Designing a minibinder for Shewanella FliT

The target is the flagellar protein FliT from Shewanella.

Target sequence: MNLEQQILLDELANLSKKLVGVVDQLEQCLMEQLEEHEELARVLHDLVFERQKLIEQLVTLPLESSQDVLEQQHQLTLDIERRISVVRKAYADTLITLRGNDRKLNVYRSLDFER

Starting binder sequence: MSKEEKKIKKIVNKQEDVPIGPQLFLLGFLMIKNKDKEKLEKFEEKAKEYYKEVLKRYEEKKEDEESAEFLIGQLDSIEILLKEIEKEKKKSKK

A model of the two together, with the target as the first chain:
């Protein structure tokens, strides 16, 4: 067992819990509360950045066994991306309303997809 | 442009630069790196395509200093991934 790896996986789990909490708050936050949305977007950004650094460290280590944890984190990350996408669509819809346009914003850029 | 519209665009822009994509790739690599060499090569192709897409976003947004900094961070993360893929490919030749 690699102790450095276990420490990083524990930190990843903790950051992931905080990240889910921020996404929960974003989903509950009304569009009228733009200053709260701005603050939550900043916190989201900082947490994802910190999470990225941990995952970068994990990639450089010999990973012995943690497939269940890695699969859970990967699925969690997909779920977070999907949930943020829905929130982003709500911002796009609000922009259309403010400008009087019906055009939707397409912000999806995942792996094999083009738009 | 209204004050509300400017604030929403700032929020959208900051969310677009969040490095979720690189994390999916890094985690995906960790899940497959001791597996089939063919899966690793196909994964590498997708990672290189994603690098090109992030680079395009960087070129589009590079005059916004905050966006440029974050997109450079994403490119750096994918470069780390590509280096680790190369290391893993060399191991599988033994």
């Amino acid at each position: 067992m690699n102790l450095e790896q276990q420490i990083l996986l524990d930190e990843l789990a903790n950051l992931s819990k905080k990240l889910v909490g921020v996404v929960d708050q974003l989903e509950q936050c009304l569009m009228e509360q733009l200053e709260e949305h701005e603050e939550l977007a900043r916190v989201l950004h900082d947490l994802v950045f910190e999470r990225q650094k941990l995952i970068e460290q994990l990639v450089t280590l010999p990973l012995e066994s943690s497939q269940d944890v890695l699969e859970q984190q990967h699925q969690l990350t997909l779920d977070i991306e999907r949930r943020i996408s829905v929130v982003r669509k709500a911002y796009a819809d609000t922009l259309i309303t403010l400008r009087g346009n019906d055009r939707k914003l397409n912000v999806y850029r995942s792996l094999d997809f083009e738009r | 442009m209204s004050k509300e519209e400017k604030k929403i665009k700032k929020i959208v822009n900051k969310q677009e630069d969040v490095p979720i994509g690189p994390q999916l790739f890094l985690l995906g690599f960790l899940m497959i790196k001791n597996k089939d060499k063919e899966k690793l090569e196909k994964f590498e192709e997708k990672a290189k395509e994603y690098y090109k897409e992030v680079l395009k976003r960087y070129e589009e947004k590079k005059e916004d200093e905050e966006s440029a900094e974050f997109l450079i961070g994403q490119l750096d993360s994918i470069e780390i991934l590509l280096k680790e893929i190369e290391k893993e490919k060399k191991k599988s030749k033994k």

All structures here are computed, and the effects on binding are estimates drawn from them, untested by experiment.

Step 1. The first substitutions in the binder were E5→T/K7→E/F29→L. E5 and K7 formed salt bridges with FliT's R99 and E35 and touched its L95 and L34, respectively, while F29 rested on its V59. The variant was predicted to bind far more weakly, and the starting design remained the current lead. No reliable pose emerged. Removing favorable charge pairs and shrinking a hydrophobic side chain could each have contributed.

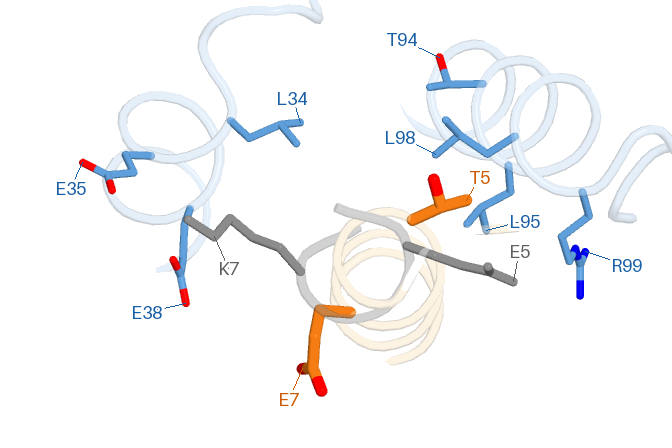
E5→T and K7→E near FliT's L34, E35, L95 and R99, overlaid on the earlier pose, with old side chains gray, new ones orange and target residues blue. These views use one predicted model apiece and draw its polar contacts as dashes; some don't hold up in repeat predictions, and the text doesn't count them.

Step 2. In L26→F/Y50→H/E53→K, only L26 had steady target contacts, against I55 and V59. Predicted binding was greatly reduced. The binder shifted, F26 kept only I55, and binder S77 lost its hydrogen bond to FliT's Q52. The other substitutions, both in the binder's third helix, may have acted through its fold.

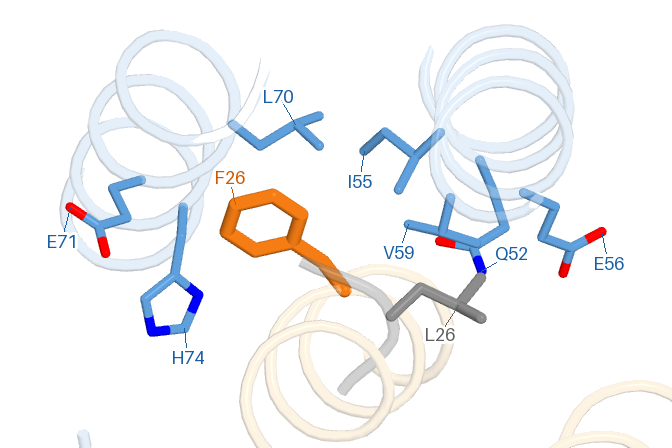
L26→F with FliT's Q52, I55, E56 and V59.

Step 3. K33→M/Y50→I replaced a loop lysine that hydrogen-bonded to the backbone of FliT's L61, along with the noncontacting Y50. The predicted effect was strongly negative. M33 reached the target's L63, Q67 and L70, but the pose moved and binder I20 left V48 and E81. Methionine cannot supply lysine's hydrogen bond, though losing Y50 may also have mattered.

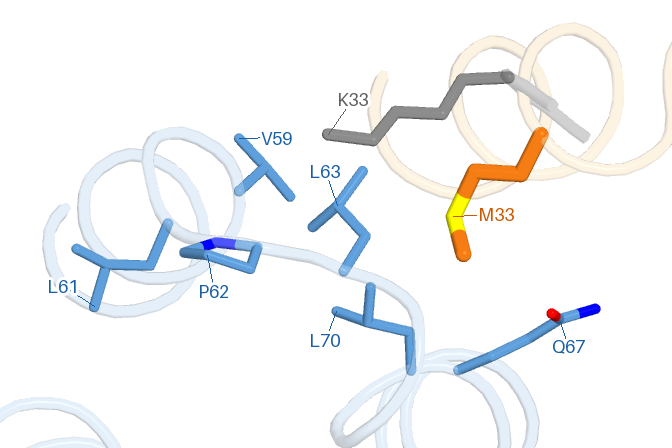
K33→M with FliT's L61, L63, Q67 and L70.

Step 4. K10→I changed a first-helix residue that only grazed FliT's E38. This was expected to hurt badly, and the complex could not be modeled with confidence. So faint a contact hardly explains that; perhaps lysine's charge or its greater preference for helices mattered.

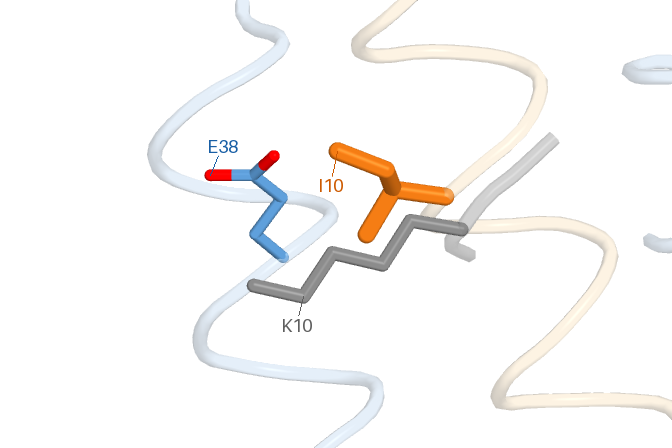
K10→I beside FliT's E38.

Step 5. Q23→Y/L24→S altered neighbors in the second helix. Q23 hydrogen-bonded to FliT's R51 and the backbone of V48, while L24 lay against its T77 and L78. The pair was predicted to bind much worse. No dependable pose was found, possibly because a bulky ring could not reproduce glutamine's hydrogen bonds, or because serine offered little hydrophobic surface.

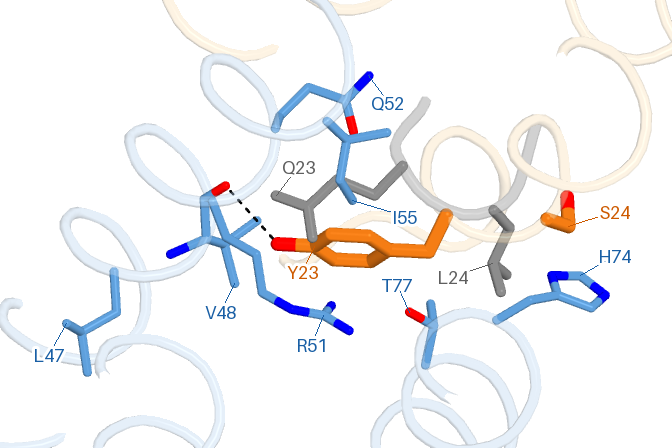
Q23→Y and L24→S with FliT's V48, R51, Q52 and T77.

Step 6. N34→S shortened a loop residue that just brushed the target's L63. Predicted binding fell sharply, and the binder's placement became uncertain. The contacts offer no explanation, although asparagine can support loop shapes that serine favors less.

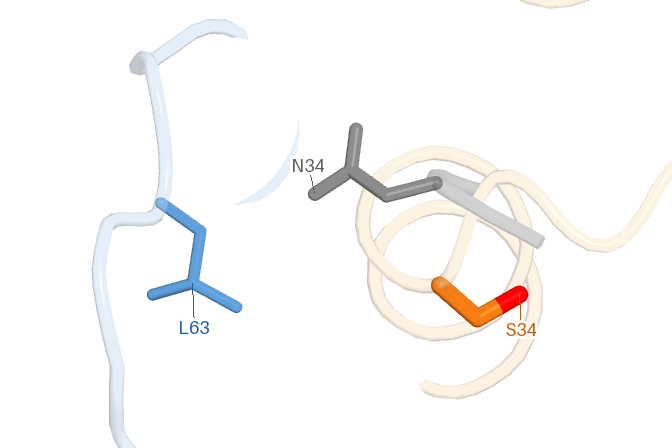
N34→S near FliT's L63, with the variant overlaid on the earlier pose.

Step 7. P22→N replaced a proline early in the second helix that had no consistent contact with FliT. The variant was predicted to bind far more weakly. N22 touched the target's Q52 and T77, but the binder shifted, pulling its V18 off H45 and its I20 off V48 and E81. Proline's rigidity may have helped position this stretch.

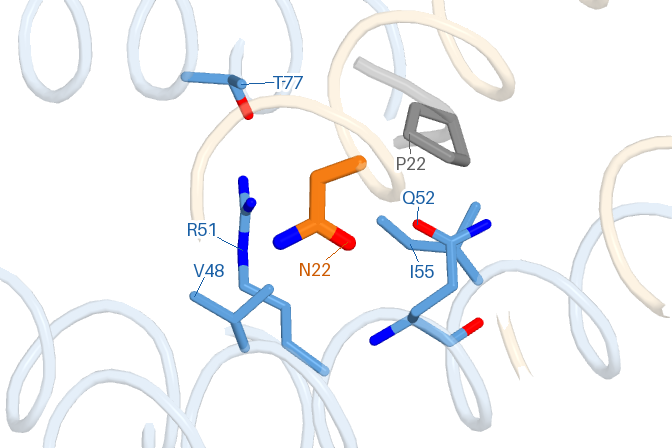
P22→N with FliT's V48, Q52 and T77.

Step 8. Next came L26→F/L27→F/E84→R. On FliT, L26 touched I55 and V59, L27 touched I55, Q73 and H74, and E84 touched V59 and T60. Predicted binding was essentially unchanged, so the current lead stayed. F26 added the target's Q52 and E56, and F27 added L12 and T77. However, R84 made only glancing contact and binder K33 lost its hydrogen bond, so gains and losses may have canceled. Phenylalanine at 26 was tolerable in this company, casting more suspicion on the third-helix substitutions of step 2.

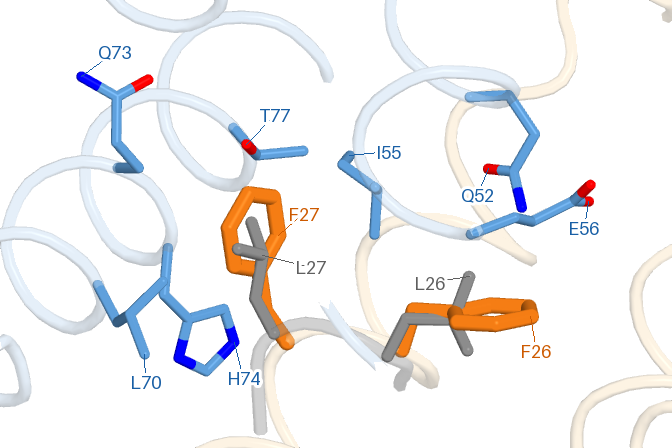
L26→F and L27→F with FliT's Q52, I55, E56, H74 and T77.

Step 9. I20→T/F29→L changed the residues lying against FliT's V48 and E81, and against its V59, respectively. The predicted effect was very negative, with no trustworthy pose. Both substitutions removed hydrophobic bulk. F29→L had also appeared in step 1, making it a suspect, but it was never tested alone.

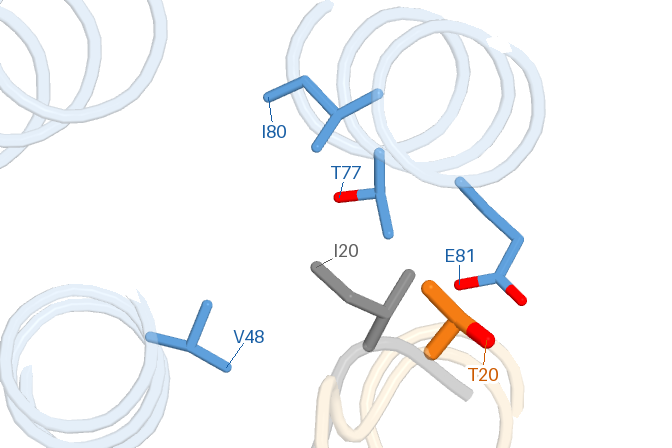
I20→T with FliT's V48, T77, I80 and E81.

Step 10. I11→L swapped isomers at a first-helix position facing the target's H37, E38 and Y91. The variant was predicted to bind more tightly and became the current lead. L11 kept the same partners, while binder V12 gained FliT's A92 and binder Q15 gained R88. Leucine branches farther from the backbone and suits helices better, which may have let this one settle more closely.

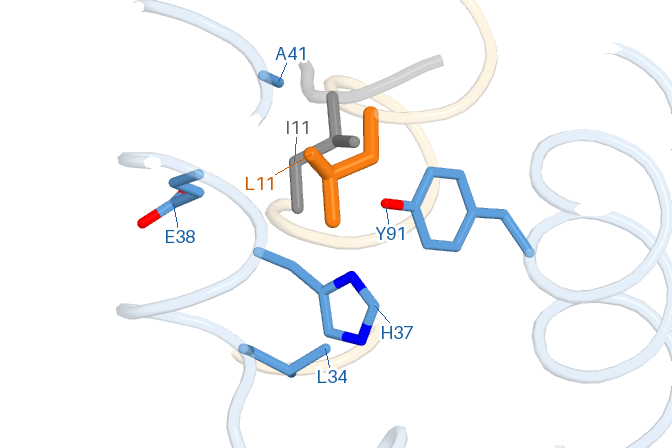
I11→L with FliT's H37, E38 and Y91.

Step 11. L11→I/Q23→S/L55→K restored isoleucine beside FliT's H37, E38 and Y91, shortened the glutamine bonded to its V48 and R51, and put a charge at a noncontacting third-helix position. The set was expected to hurt considerably. The binder moved, leaving I11 against the target's Q67 and L70 and S23 loosely near L44, H45 and I84. Isoleucine had supported the original pose, so the other substitutions were likelier causes.

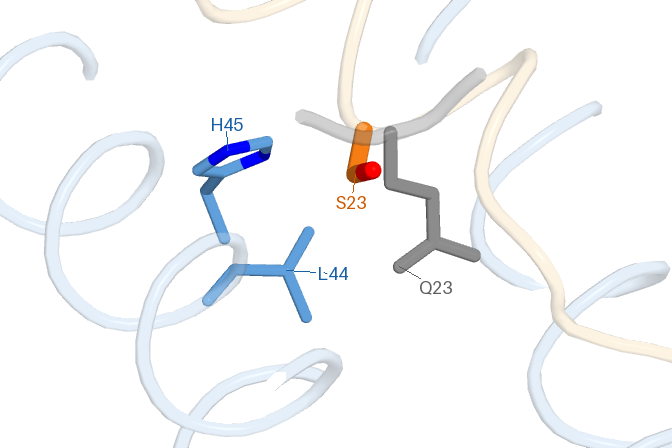
Q23→S near FliT's L44 and H45, with the old binder overlaid on the new pose.

Step 12. M31→F/K33→I/I80→V involved M31, which touched FliT's L70, E71 and H74; K33, the hydrogen-bond donor to its L61 backbone; and I80, which touched its E56. Predicted binding was much reduced, and no convincing pose remained. As in step 3, position 33 had lost its donor, but the rigid ring at 31 or the smaller residue at 80 could also have been responsible.

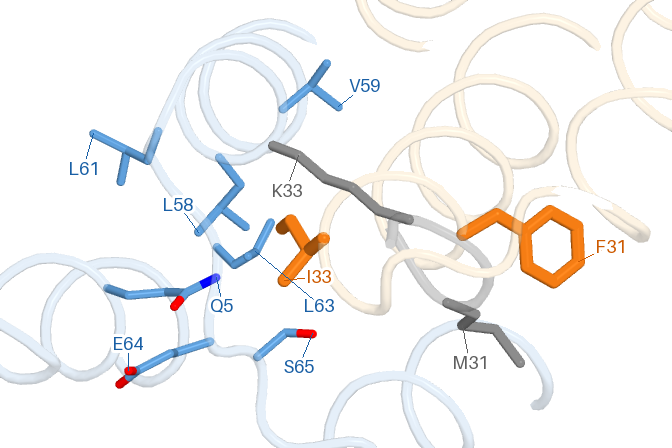
M31→F and K33→I near FliT's V59, L61 and L63, with the variant overlaid on the earlier pose.

Step 13. I20→F/S77→N enlarged the isoleucine against FliT's V48 and E81 and a fourth-helix serine hydrogen-bonded to its Q52 and E56. The variant was predicted to bind far worse. F20 additionally reached the target's I80 and I84, but N77 kept only the hydrogen bond to E56, and binder I80 lost touch with E56. Extra bulk at either site may have disturbed the fit.

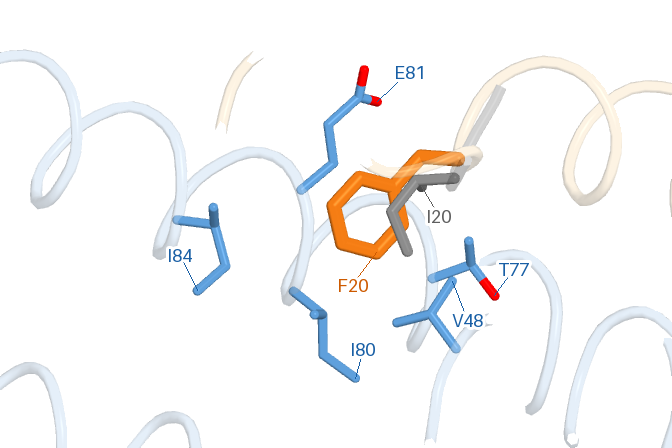
I20→F with FliT's V48, I80, E81 and I84.

Step 14. Q23→S was tried alone, replacing the glutamine that bonded to FliT's V48 backbone and R51 and lay against Q52 and I55. The predicted effect was severely negative. The binder adopted a different pose, with S23 touching the target's L44 and hydrogen-bonding to H45. Serine was probably too short to reach glutamine's partners, and this substitution could by itself account for step 11.

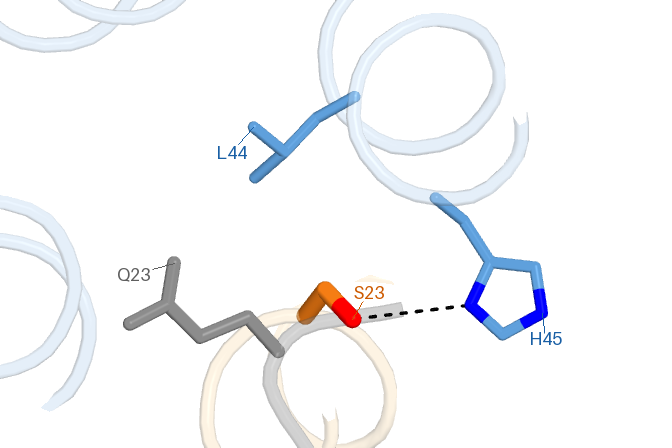
Q23→S with FliT's L44 and H45, the old binder being superimposed on the new pose.

Step 15. In Q15→L/L30→M, the glutamine had touched FliT's R88 and Y91, and the leucine its L58, V59 and L70. Predicted binding was improved, and this became the current lead. Both positions kept their partners, with L15 adding the target's I84 and V87 and M30 adding L63. Leucine plausibly suited that nonpolar patch better than an amide, and flexible methionine could reach farther, though their contributions were not separated.

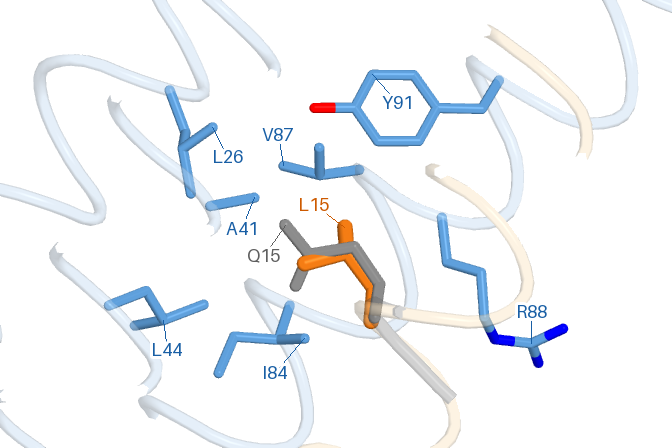
Q15→L with FliT's I84, V87, R88 and Y91.

Step 16. L27→N/E84→Y replaced the leucine against FliT's I55, Q73 and H74 and the glutamate against its V59 and T60. The pair was predicted to bind much more weakly. Y84 kept the same neighbors, whereas N27 hydrogen-bonded to the target's L70 backbone but lost I55 and Q73. Binder L26 also came off V59. A polar group in this hydrophobic stretch was the likelier problem, although tyrosine may have contributed.

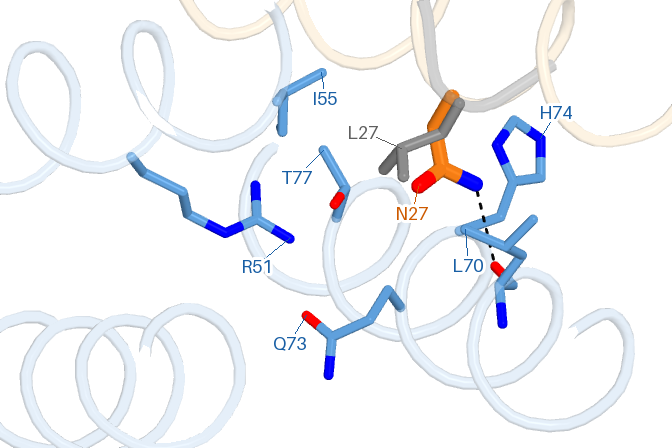
L27→N with FliT's I55, L70, Q73 and H74.

Step 17. L24→A/L26→Y/M31→L changed three second-helix residues. On FliT, L24 touched T77 and L78, L26 touched I55 and V59, and M31 touched L70, E71 and H74. The combination was expected to help and was carried forward as the current lead. A24 made little contact, Y26 added the target's E56, and L31 kept methionine's partners. Binder E16 gained R88 and I20 gained I80, while some first-helix contacts disappeared. Trading bulk between positions 24 and 26 may have seated the helix better, but no single substitution could be credited.

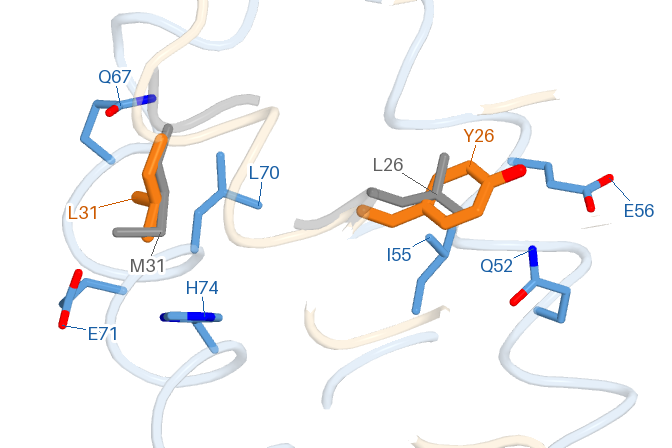
L26→Y and M31→L with FliT's I55, E56, L70, E71 and H74.

Step 18. P19→H replaced the loop proline resting on FliT's V48. The variant was predicted to bind worse and was set aside. H19 hydrogen-bonded to the target's E81 instead, while binder K14 lost H45, V12 lost R88 and L15 lost I84. A looser loop may have cost the first helix more than new hydrogen bonds repaid.

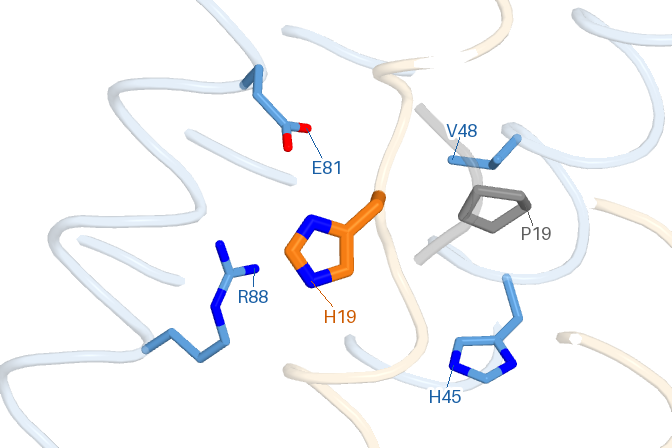
P19→H with FliT's H45, V48, E81 and R88.

Step 19. Y26→W enlarged the ring lying across FliT's I55, E56 and V59. Predicted binding stayed about the same, and tyrosine was retained. W26 also reached the target's Q52, but binder Q23 lost its packing against that residue, so the larger ring may mostly have redistributed contact.

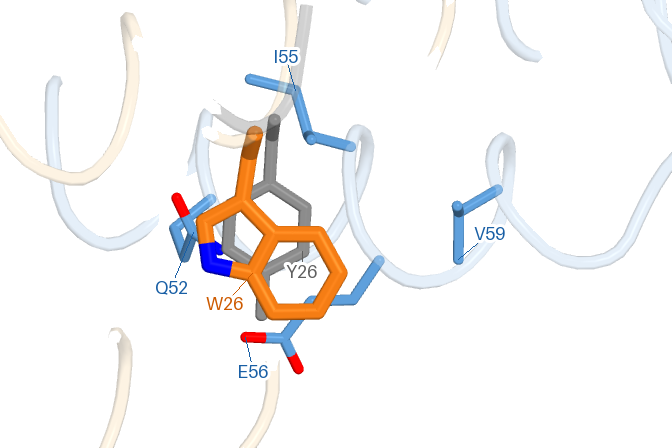
Y26→W with FliT's Q52, I55, E56 and V59.

The best design came from step 17. It carried I11→L/Q15→L/L24→A/L26→Y/L30→M/M31→L, had a confidently modeled interface, and was predicted to bind far better than the starting binder.

Final binder sequence: MSKEEKKIKKLVNKLEDVPIGPQAFYLGFMLIKNKDKEKLEKFEEKAKEYYKEVLKRYEEKKEDEESAEFLIGQLDSIEILLKEIEKEKKKSKK

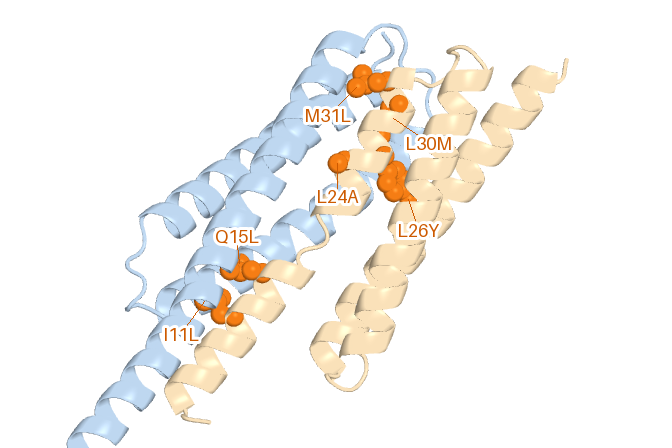
The final complex, with FliT pale blue, the binder pale orange and side chains that differ from the start shown as orange spheres.

For this target, the predictions favor two largely hydrophobic helical faces held in register by a few polar contacts. On the binder's first helix, I8, L11, V12 and L15 covered the FliT surface around H37, I84, V87, Y91 and L95. Leucine was preferred over isoleucine at 11, the only gain traced to a single substitution. Binder V18, P19 and I20 then gathered around the target's V48.

On the second helix, the predictions favor glutamine at 23, long enough to hydrogen-bond to FliT's R51 and V48 backbone. Beyond it, they favor nonpolar surface: an aromatic ring at 26 over the target's I55 and V59, leucine at 27 by H74, phenylalanine at 29 on V59, and methionine at 30 and leucine at 31 around L70. Alanine sufficed at 24, and lysine at 33 bonded to the target's backbone at L61. Most of these preferences rest on grouped substitutions and are tentative.

The predictions argue against shortening binder Q23, replacing P19 or P22, and probably making positions 20 or 27 polar. They also caution against treating K10 or N34 as free to change because they made little contact at the start. Larger side chains and new hydrogen bonds were no guarantee of better predicted binding, and the favored substitutions were modest ones that kept the main contacts in place.